Scientist: This site mixes exposed hydrophobic side chains with acidic groups and a strand's open backbone edge, so a binder has to cover the greasy parts without stranding the polar ones. The target is a ClpX-type ZB domain-containing protein from Planctomycetota, and the binder is a nanobody.

Target: MRKPGCNEDNVQMTDVMCDFCMQEWTETRPMVEGHQGSCICGDCLAAAYRVLVMVESAVPETPSKCVLCLELRSEPSWHMPAQPGTLPSGKDAPHACRRCVRQSAAVLQKVTEFGWRKPTA

Starting binder: EVQLVESGGRLVRTGGSLRLSCAASGFTPGLREVGWFRQAPGKEREVVAAINLGDGSTWHADSVKGRFTISRDNAKNTVYLQMNSLKPEDTAVYYCAARFLITLHEDSYHYWGQGTQVTVSS

Computed backbone of the complex, before any changes:
Amino acid sequence: MRKPGCNEDNVQMTDVMCDFCMQEWTETRPMVEGHQGSCICGDCLAAAYRVLVMVESAVPETPSKCVLCLELRSEPSWHMPAQPGTLPSGKDAPHACRRCVRQSAAVLQKVTEFGWRKPTA
Amino acid sequence: EVQLVESGGRLVRTGGSLRLSCAASGFTPGLREVGWFRQAPGKEREVVAAINLGDGSTWHADSVKGRFTISRDNAKNTVYLQMNSLKPEDTAVYYCAARFLITLHEDSYHYWGQGTQVTVSS
């Protein structure tokens, strides 16, 4: 996501945040960008991968919208766990679908400069 | 701030050749890809060619394959579009664009140049 006040015609590296943990892009916090400026950082991606790819999750009864592809997905999806002292919003938390998590992990691991790797059991 | 500056657009005859340049200036650490786009009057902007700055791999749209070649000069921090066998349908404003994020989508670019006009006469 972009910080408030970002100029969409001239996006700077410092305007970019993870949609899930709300932390900024840095040279040590790699991100994968989806549609409309959506982003998942390496730490959130590892957490989502562990839940969605390494463990068989039940198919949800209602589809959720993936912020990375903007599609309504009827497959398992991941959202940030509630944090002490941070409001779970009164709205649905942002979700990442399993397909986008697999794709994001594949592209991020190929960029060796960050040293990011898929989680292991 | 990253700035992209295109140059080289002009009027040329059908069958002619032209080379466009895209120079990147400012702080450019982490640029991953540069693409050339074009927009003809009354049409949507379309990708023409792209180059990955990490491994040097290139991609060209089918409409220009064999006629246009994207390349870079490592020493000058500049990307080129060599355009051969130009046709009237190549008439457009040509833009260079760059991205600094790893992306799931080919059309997600963060920095855009001002554009340079290419006109191909009959």

Colleague: Every structure and outcome here is computed, with no experimental confirmation. Numbering is sequential along each chain, rather than by an antibody scheme. Each candidate changes the binder in the baseline, our best design so far.

Scientist: Do L104->D and S108->L, both in CDR3, leave binding unchanged?

Colleague: No, predicted binding goes down sharply. Binder L104 lies against target V32 and Q103 and pairs its backbone with target E33, which also hydrogen-bonds to binder S108. The candidate has no reliable placement. Burying a carboxylate near E33 could be costly, but so could losing the serine.

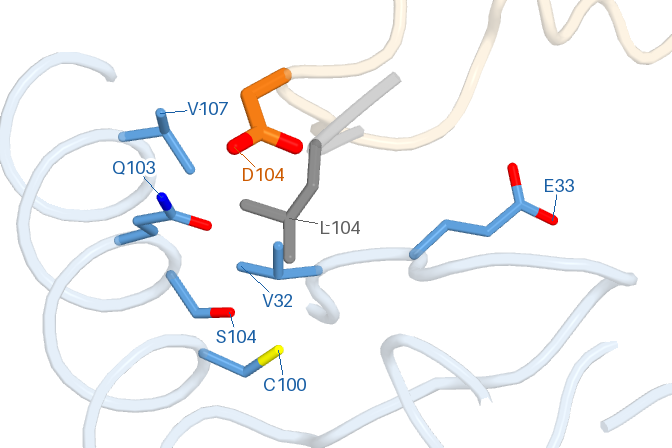
L104->D near target V32, E33 and Q103, with the old side chain gray, the new one orange and target residues blue. The close-ups each come from a single predicted structure, whose polar contacts are dashed; a bond that most other predictions lack is treated as absent in the text.

Scientist: Is binding preserved with F100->Y, L104->F and S108->G?

Colleague: No, it is predicted to be greatly reduced. Binder F100 normally covers target Q12, M13 and V16. This candidate adds a hydroxyl there, enlarges residue 104 and removes the serine that bonds to target E33. Its position is too uncertain to separate those effects.

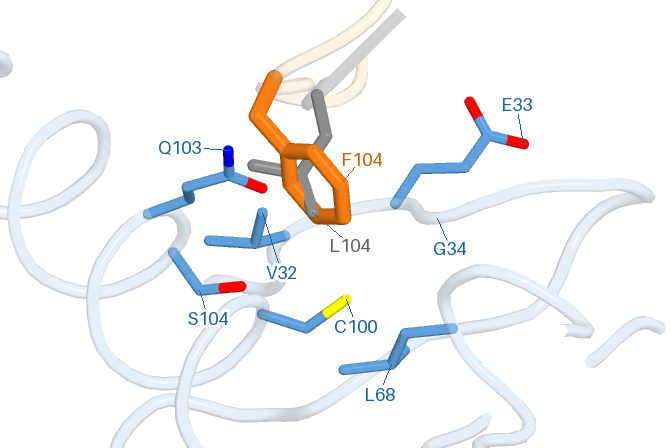
L104->F beside target V32, E33 and Q103.

Scientist: True or false: P29->I in CDR1, with F100->I and T103->Y, makes a weaker binder.

Colleague: False; modelled binding barely shifts, and the baseline stays. Binder residue 29 moves from target M13 to E113 and F114, residue 100 trades target V16 for V11, and residue 103 still only grazes target E33. Hydrogen bonds come and go elsewhere, so gains may offset losses.

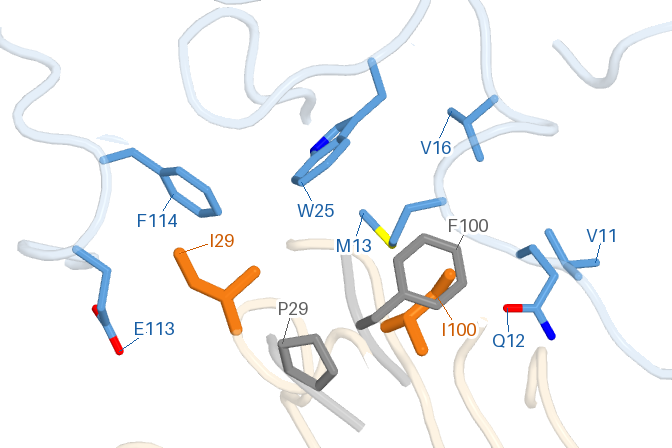
F100->I and P29->I with target V11, Q12, M13, E113 and F114.

Scientist: Where does a candidate with F100->Y, L101->I and H105->Y stand?

Colleague: Behind the baseline, by prediction. Binder Y100 keeps only target M13, I101 gives up target W25 for M13 and M31, and Y105 reaches target C69 but loses the hydrogen bond to H35. The new packing apparently fails to repay those losses.

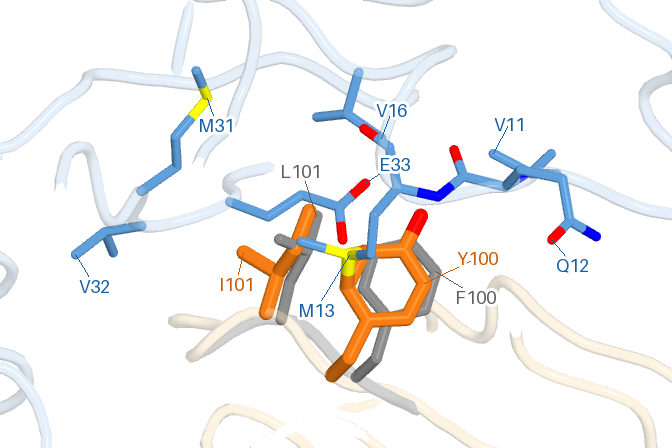
L101->I and F100->Y near target M13, V16, M31 and E33.

Scientist: I'm deciding whether to order L101->Y with T103->Y. Does it bind better or worse?

Colleague: Much worse, the prediction says, with no dependable bound arrangement. Binder L101 fits among target V16, W25 and E33, while T103 skims E33. Two large rings may crowd this stretch.

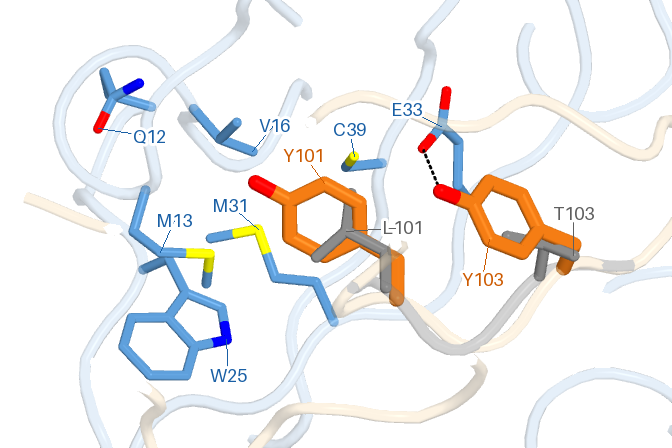
L101->Y and T103->Y with target V16, W25 and E33.

Scientist: What do R32->I, L101->K and S108->Y do to affinity?

Colleague: They lower predicted affinity steeply. The binder loses the CDR1 arginine that forms a salt bridge with target E113, puts a charge where leucine meets target V16 and W25, and replaces the serine bonded to target E33. Any could matter, and no trustworthy complex emerges to distinguish them.

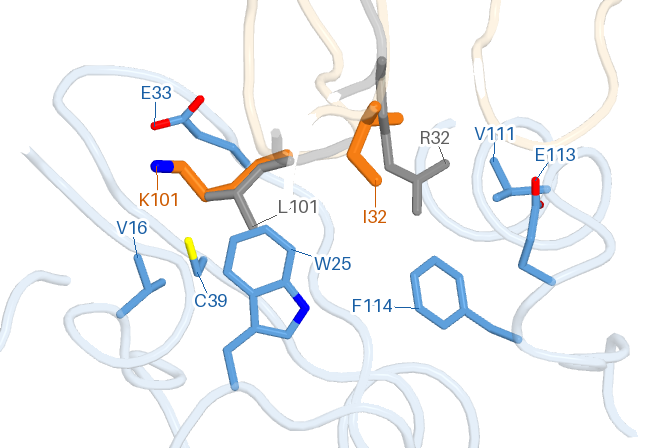
L101->K and R32->I with target V16, W25, E113 and F114.

Scientist: Do H105->Y, D107->E and S108->F leave binding unchanged?

Colleague: No, predicted binding goes up, and all three enter the baseline. Binder Y105 rests on target G34, H35 and now C69. Binder D107 has no stable partner, but the longer E107 hydrogen-bonds to target H35 and the Q36 backbone. Binder F108 leans on Q36 too. Together they seem to outweigh the old histidine and serine hydrogen bonds.

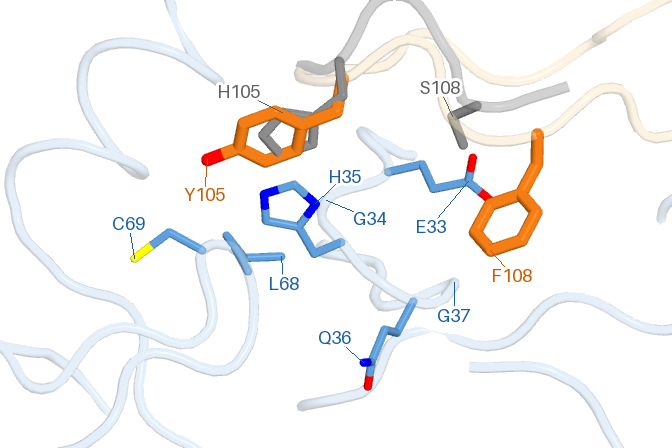
H105->Y and S108->F around target G34, H35, Q36 and C69.

Scientist: Is binding preserved with P29->L and H110->F?

Colleague: No, computed binding is reduced. Binder L29 finds target F114, and F110 touches target R2, V11, M13 and V16. However, H110's hydrogen bond to target E33 and backbone pairing with V11 disappear. Extra hydrophobic contact may be a poor substitute for these directional bonds.

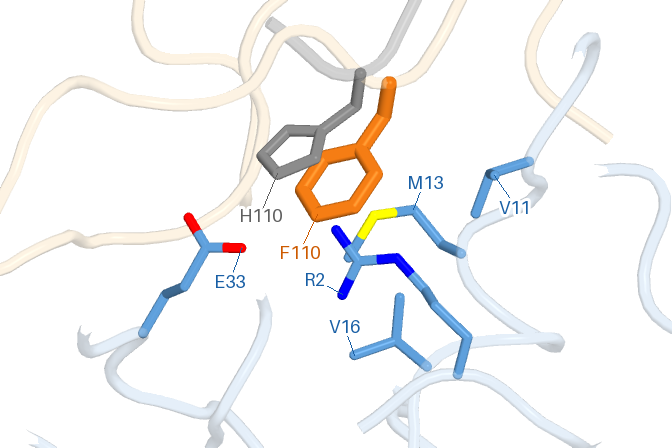
H110->F among target R2, V11, M13, V16 and E33.

Scientist: True or false: L101->R with E107->R weakens binding.

Colleague: True, it is predicted to become far weaker. Neither arginine holds a lasting contact, so the leucine's packing against target V16 and E33 goes, as do the glutamate's bonds to target H35 and Q36. A nearby acid apparently doesn't guarantee a home for positive charge.

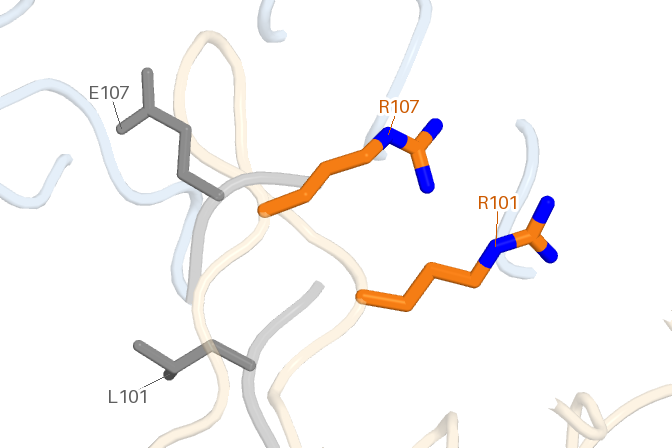
L101->R and E107->R, with the old binder laid onto the new pose and no target residue close enough to draw.

Scientist: Where do G30->S and Y111->L put us relative to the baseline?

Colleague: Ahead in predicted binding, so both carry forward. Binder residue 111 shifts from target V11 and Q12 to N10, and binder P29 gains target M13. Residue 30, in CDR1, has no persistent contact either way. These small differences don't clearly explain the gain.

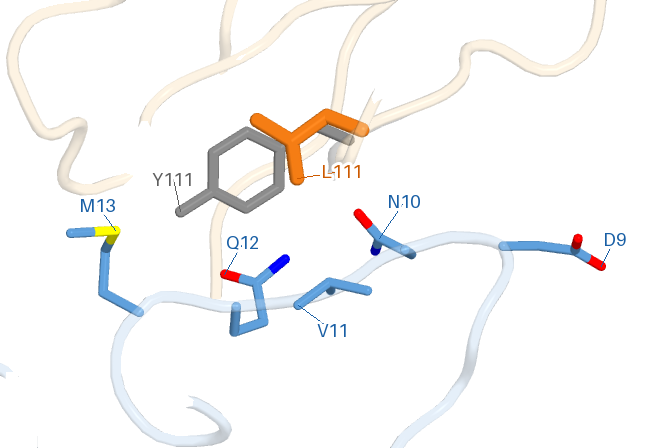
Y111->L beside target N10, V11 and Q12.

Scientist: Suppose I order R32->W, Y105->F and L111->Y together. Better or worse?

Colleague: Worse; expected binding drops a long way. Binder W32 touches target M13 in place of the salt bridge to E113. Binder F105 still covers target G34 and H35, and Y111 adds bonds to the target backbone. I suspect the missing salt bridge, though this candidate doesn't isolate it.

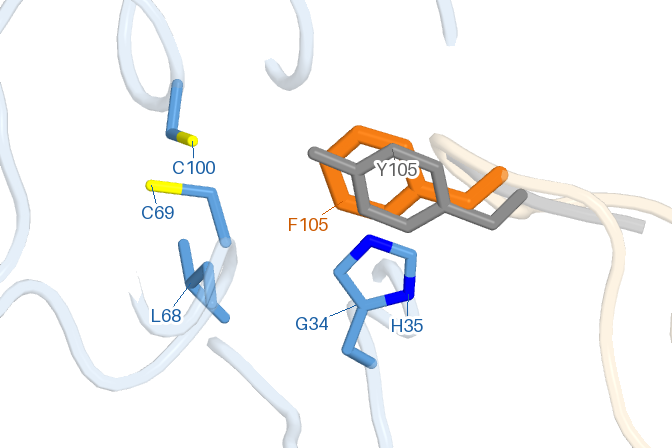
Y105->F against target G34, H35 and C69.

Scientist: What do I102->L and L111->Y do to affinity?

Colleague: They lower it, as modelled. Binder L102 keeps isoleucine's backbone bond to target E33 and its packing with V107, L108, V111 and F114. Binder Y111 trades target N10 for a bond to V11's backbone, while binder V2 and F100 lose target Q12. Either the altered branching or the returning tyrosine could be responsible.

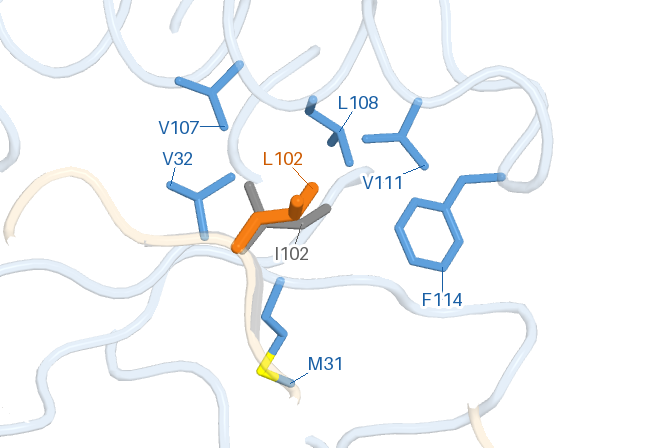
I102->L facing target V107, L108, V111 and F114.

Scientist: Does F100->I alone leave binding unchanged?

Colleague: No, predicted binding rises, and this becomes the baseline. The phenylalanine spans target V11, Q12, M13 and V16, whereas isoleucine settles on W25. Binder L101 also gains W25, and binder T103 bonds to target E33's backbone. The smaller side chain may let CDR3 seat better, a benefit not apparent in the earlier combination with P29->I and T103->Y.

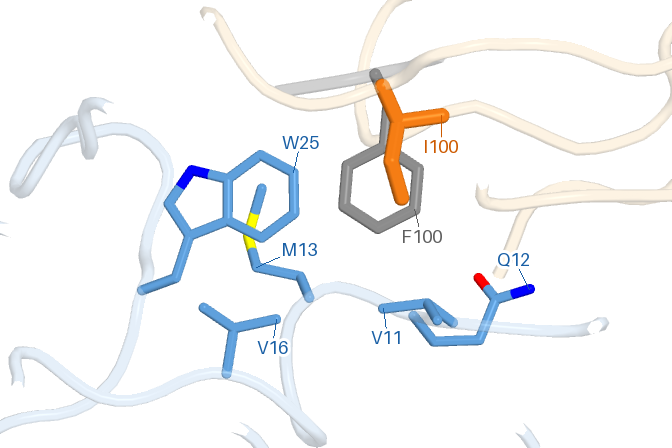
F100->I among target V11, Q12, M13, V16 and W25.

Scientist: Is binding preserved with L101->S?

Colleague: No, the prediction has it reduced. Serine keeps target W25 and hydrogen-bonds to E33, but gives up leucine's contacts with V16 and M31. This single change suggests that filling the hydrophobic space is worth more than another polar bond.

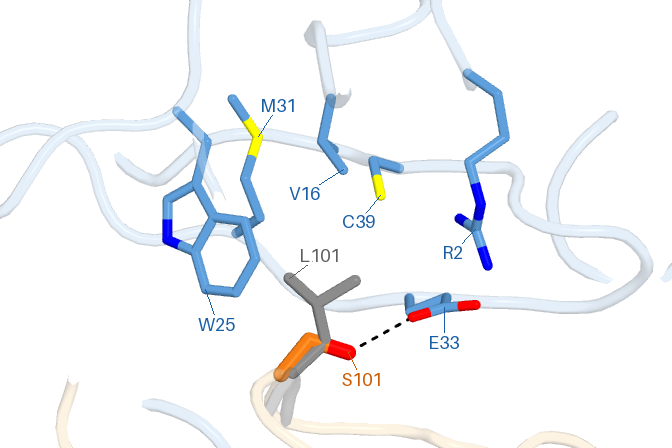
L101->S with target V16, W25, M31 and E33.

Scientist: True or false: T103->V with Y105->R makes a weaker binder.

Colleague: True, modelled binding weakens. Valine resembles threonine in shape but lacks its hydroxyl, and the bond to target E33's backbone goes. Binder R105 hydrogen-bonds to target H35 but abandons G34 and C69. Both losses could contribute.

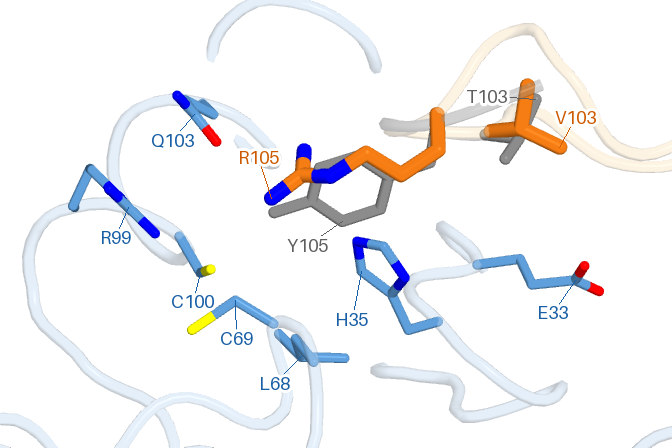
Y105->R and T103->V near target E33, H35 and C69.

Scientist: Where does I102->L with Y105->D stand?

Colleague: Behind the baseline in computed binding. Binder L102 retains its partners and adds target L108, while D105 keeps only target H35 of the ring's contacts. Losing the ring is a plausible cost, but I102->L also appears in an earlier weakened candidate, so it remains suspect.

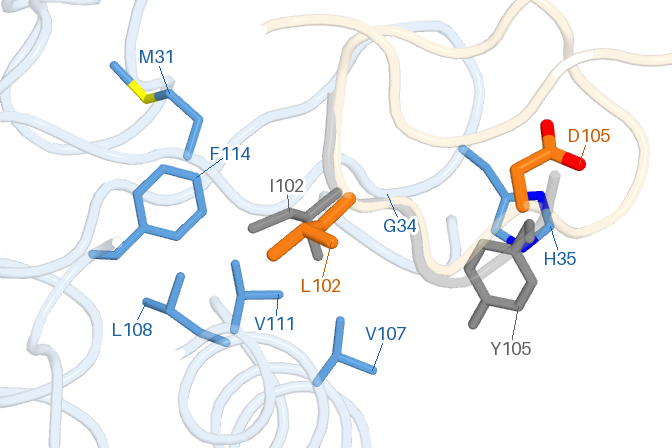
I102->L and Y105->D with target G34, H35, V107, L108 and F114.

Scientist: I'm considering ordering R32->L. Does it bind better or worse?

Colleague: Far worse, by prediction. Binder R32 pairs with target E113 and lies against F114; leucine cannot form the salt bridge and scarcely reaches F114. Binder I100 and L101 also lose target W25, suggesting that the arginine helps position the wider interface.

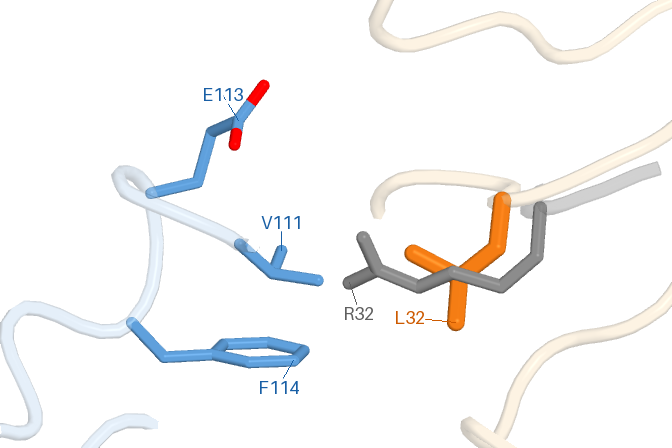
R32->L beside target V111, E113 and F114.

Scientist: What does H110->T do to affinity?

Colleague: It lowers predicted affinity greatly. Threonine keeps the backbone bonds to target N10 and V11 but loses the hydrogen bond to E33, and binder P29 and I100 come off target W25. Histidine's reach to E33 therefore looks important, which also fits the candidate containing H110->F.

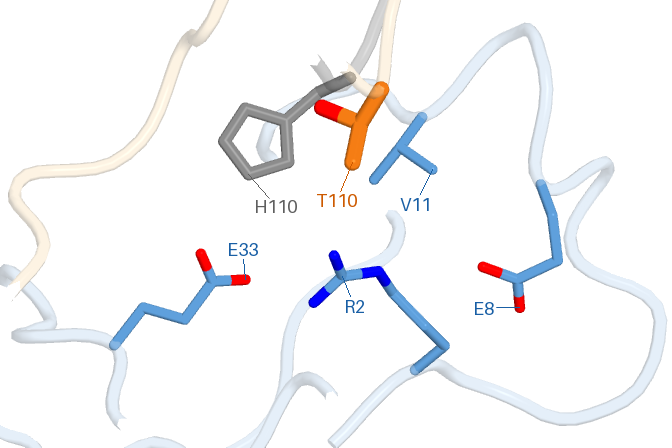
H110->T near target V11 and E33.

Scientist: Which design comes out best overall?

Colleague: The one carrying G30->S, F100->I, H105->Y, D107->E, S108->F and Y111->L. It is predicted to bind far better than the start, with a confidently modelled interface.

Its sequence: EVQLVESGGRLVRTGGSLRLSCAASGFTPSLREVGWFRQAPGKEREVVAAINLGDGSTWHADSVKGRFTISRDNAKNTVYLQMNSLKPEDTAVYYCAARILITLYEEFYHLWGQGTQVTVSS

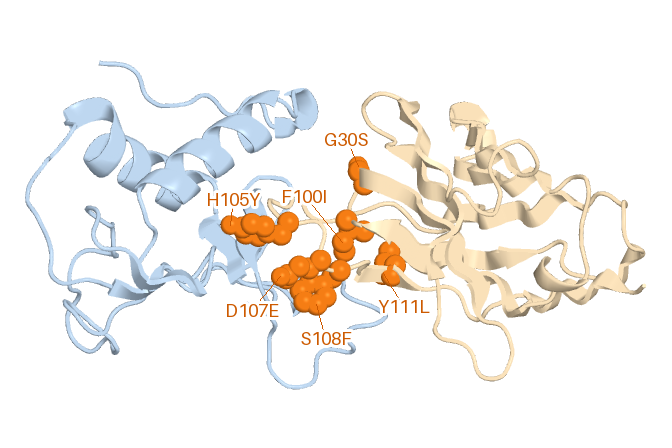
The whole final complex, target pale blue and binder pale orange, with side chains that differ from the start as orange spheres.

Scientist: So what does this target want from a binder?

Colleague: The predictions favor a CDR3 that pairs backbone with backbone, through binder residues 102 and 104 at target E33, and binder residue 110 at target N10 and V11. Single changes give the clearest side-chain preferences: binder R32 for target E113, binder H110 for target E33, and aliphatic I100 and L101 on the binder for the patch around target W25.

Combined changes give more tentative support to binder I102 and L104 against the target's helical face, and a hydroxyl at binder 103. Around target H35 and Q36, they favor binder rings at 105 and 108 with glutamate at 107. Binder S30 and L111 are supported as a pair.

The predictions argue against replacing the binder's R32 or H110 with side chains that lose their acidic partners, or shrinking L101 to serine. Less certainly, they disfavor charge at binder 101, 104 or 105, and bulky rings at 101 or 104.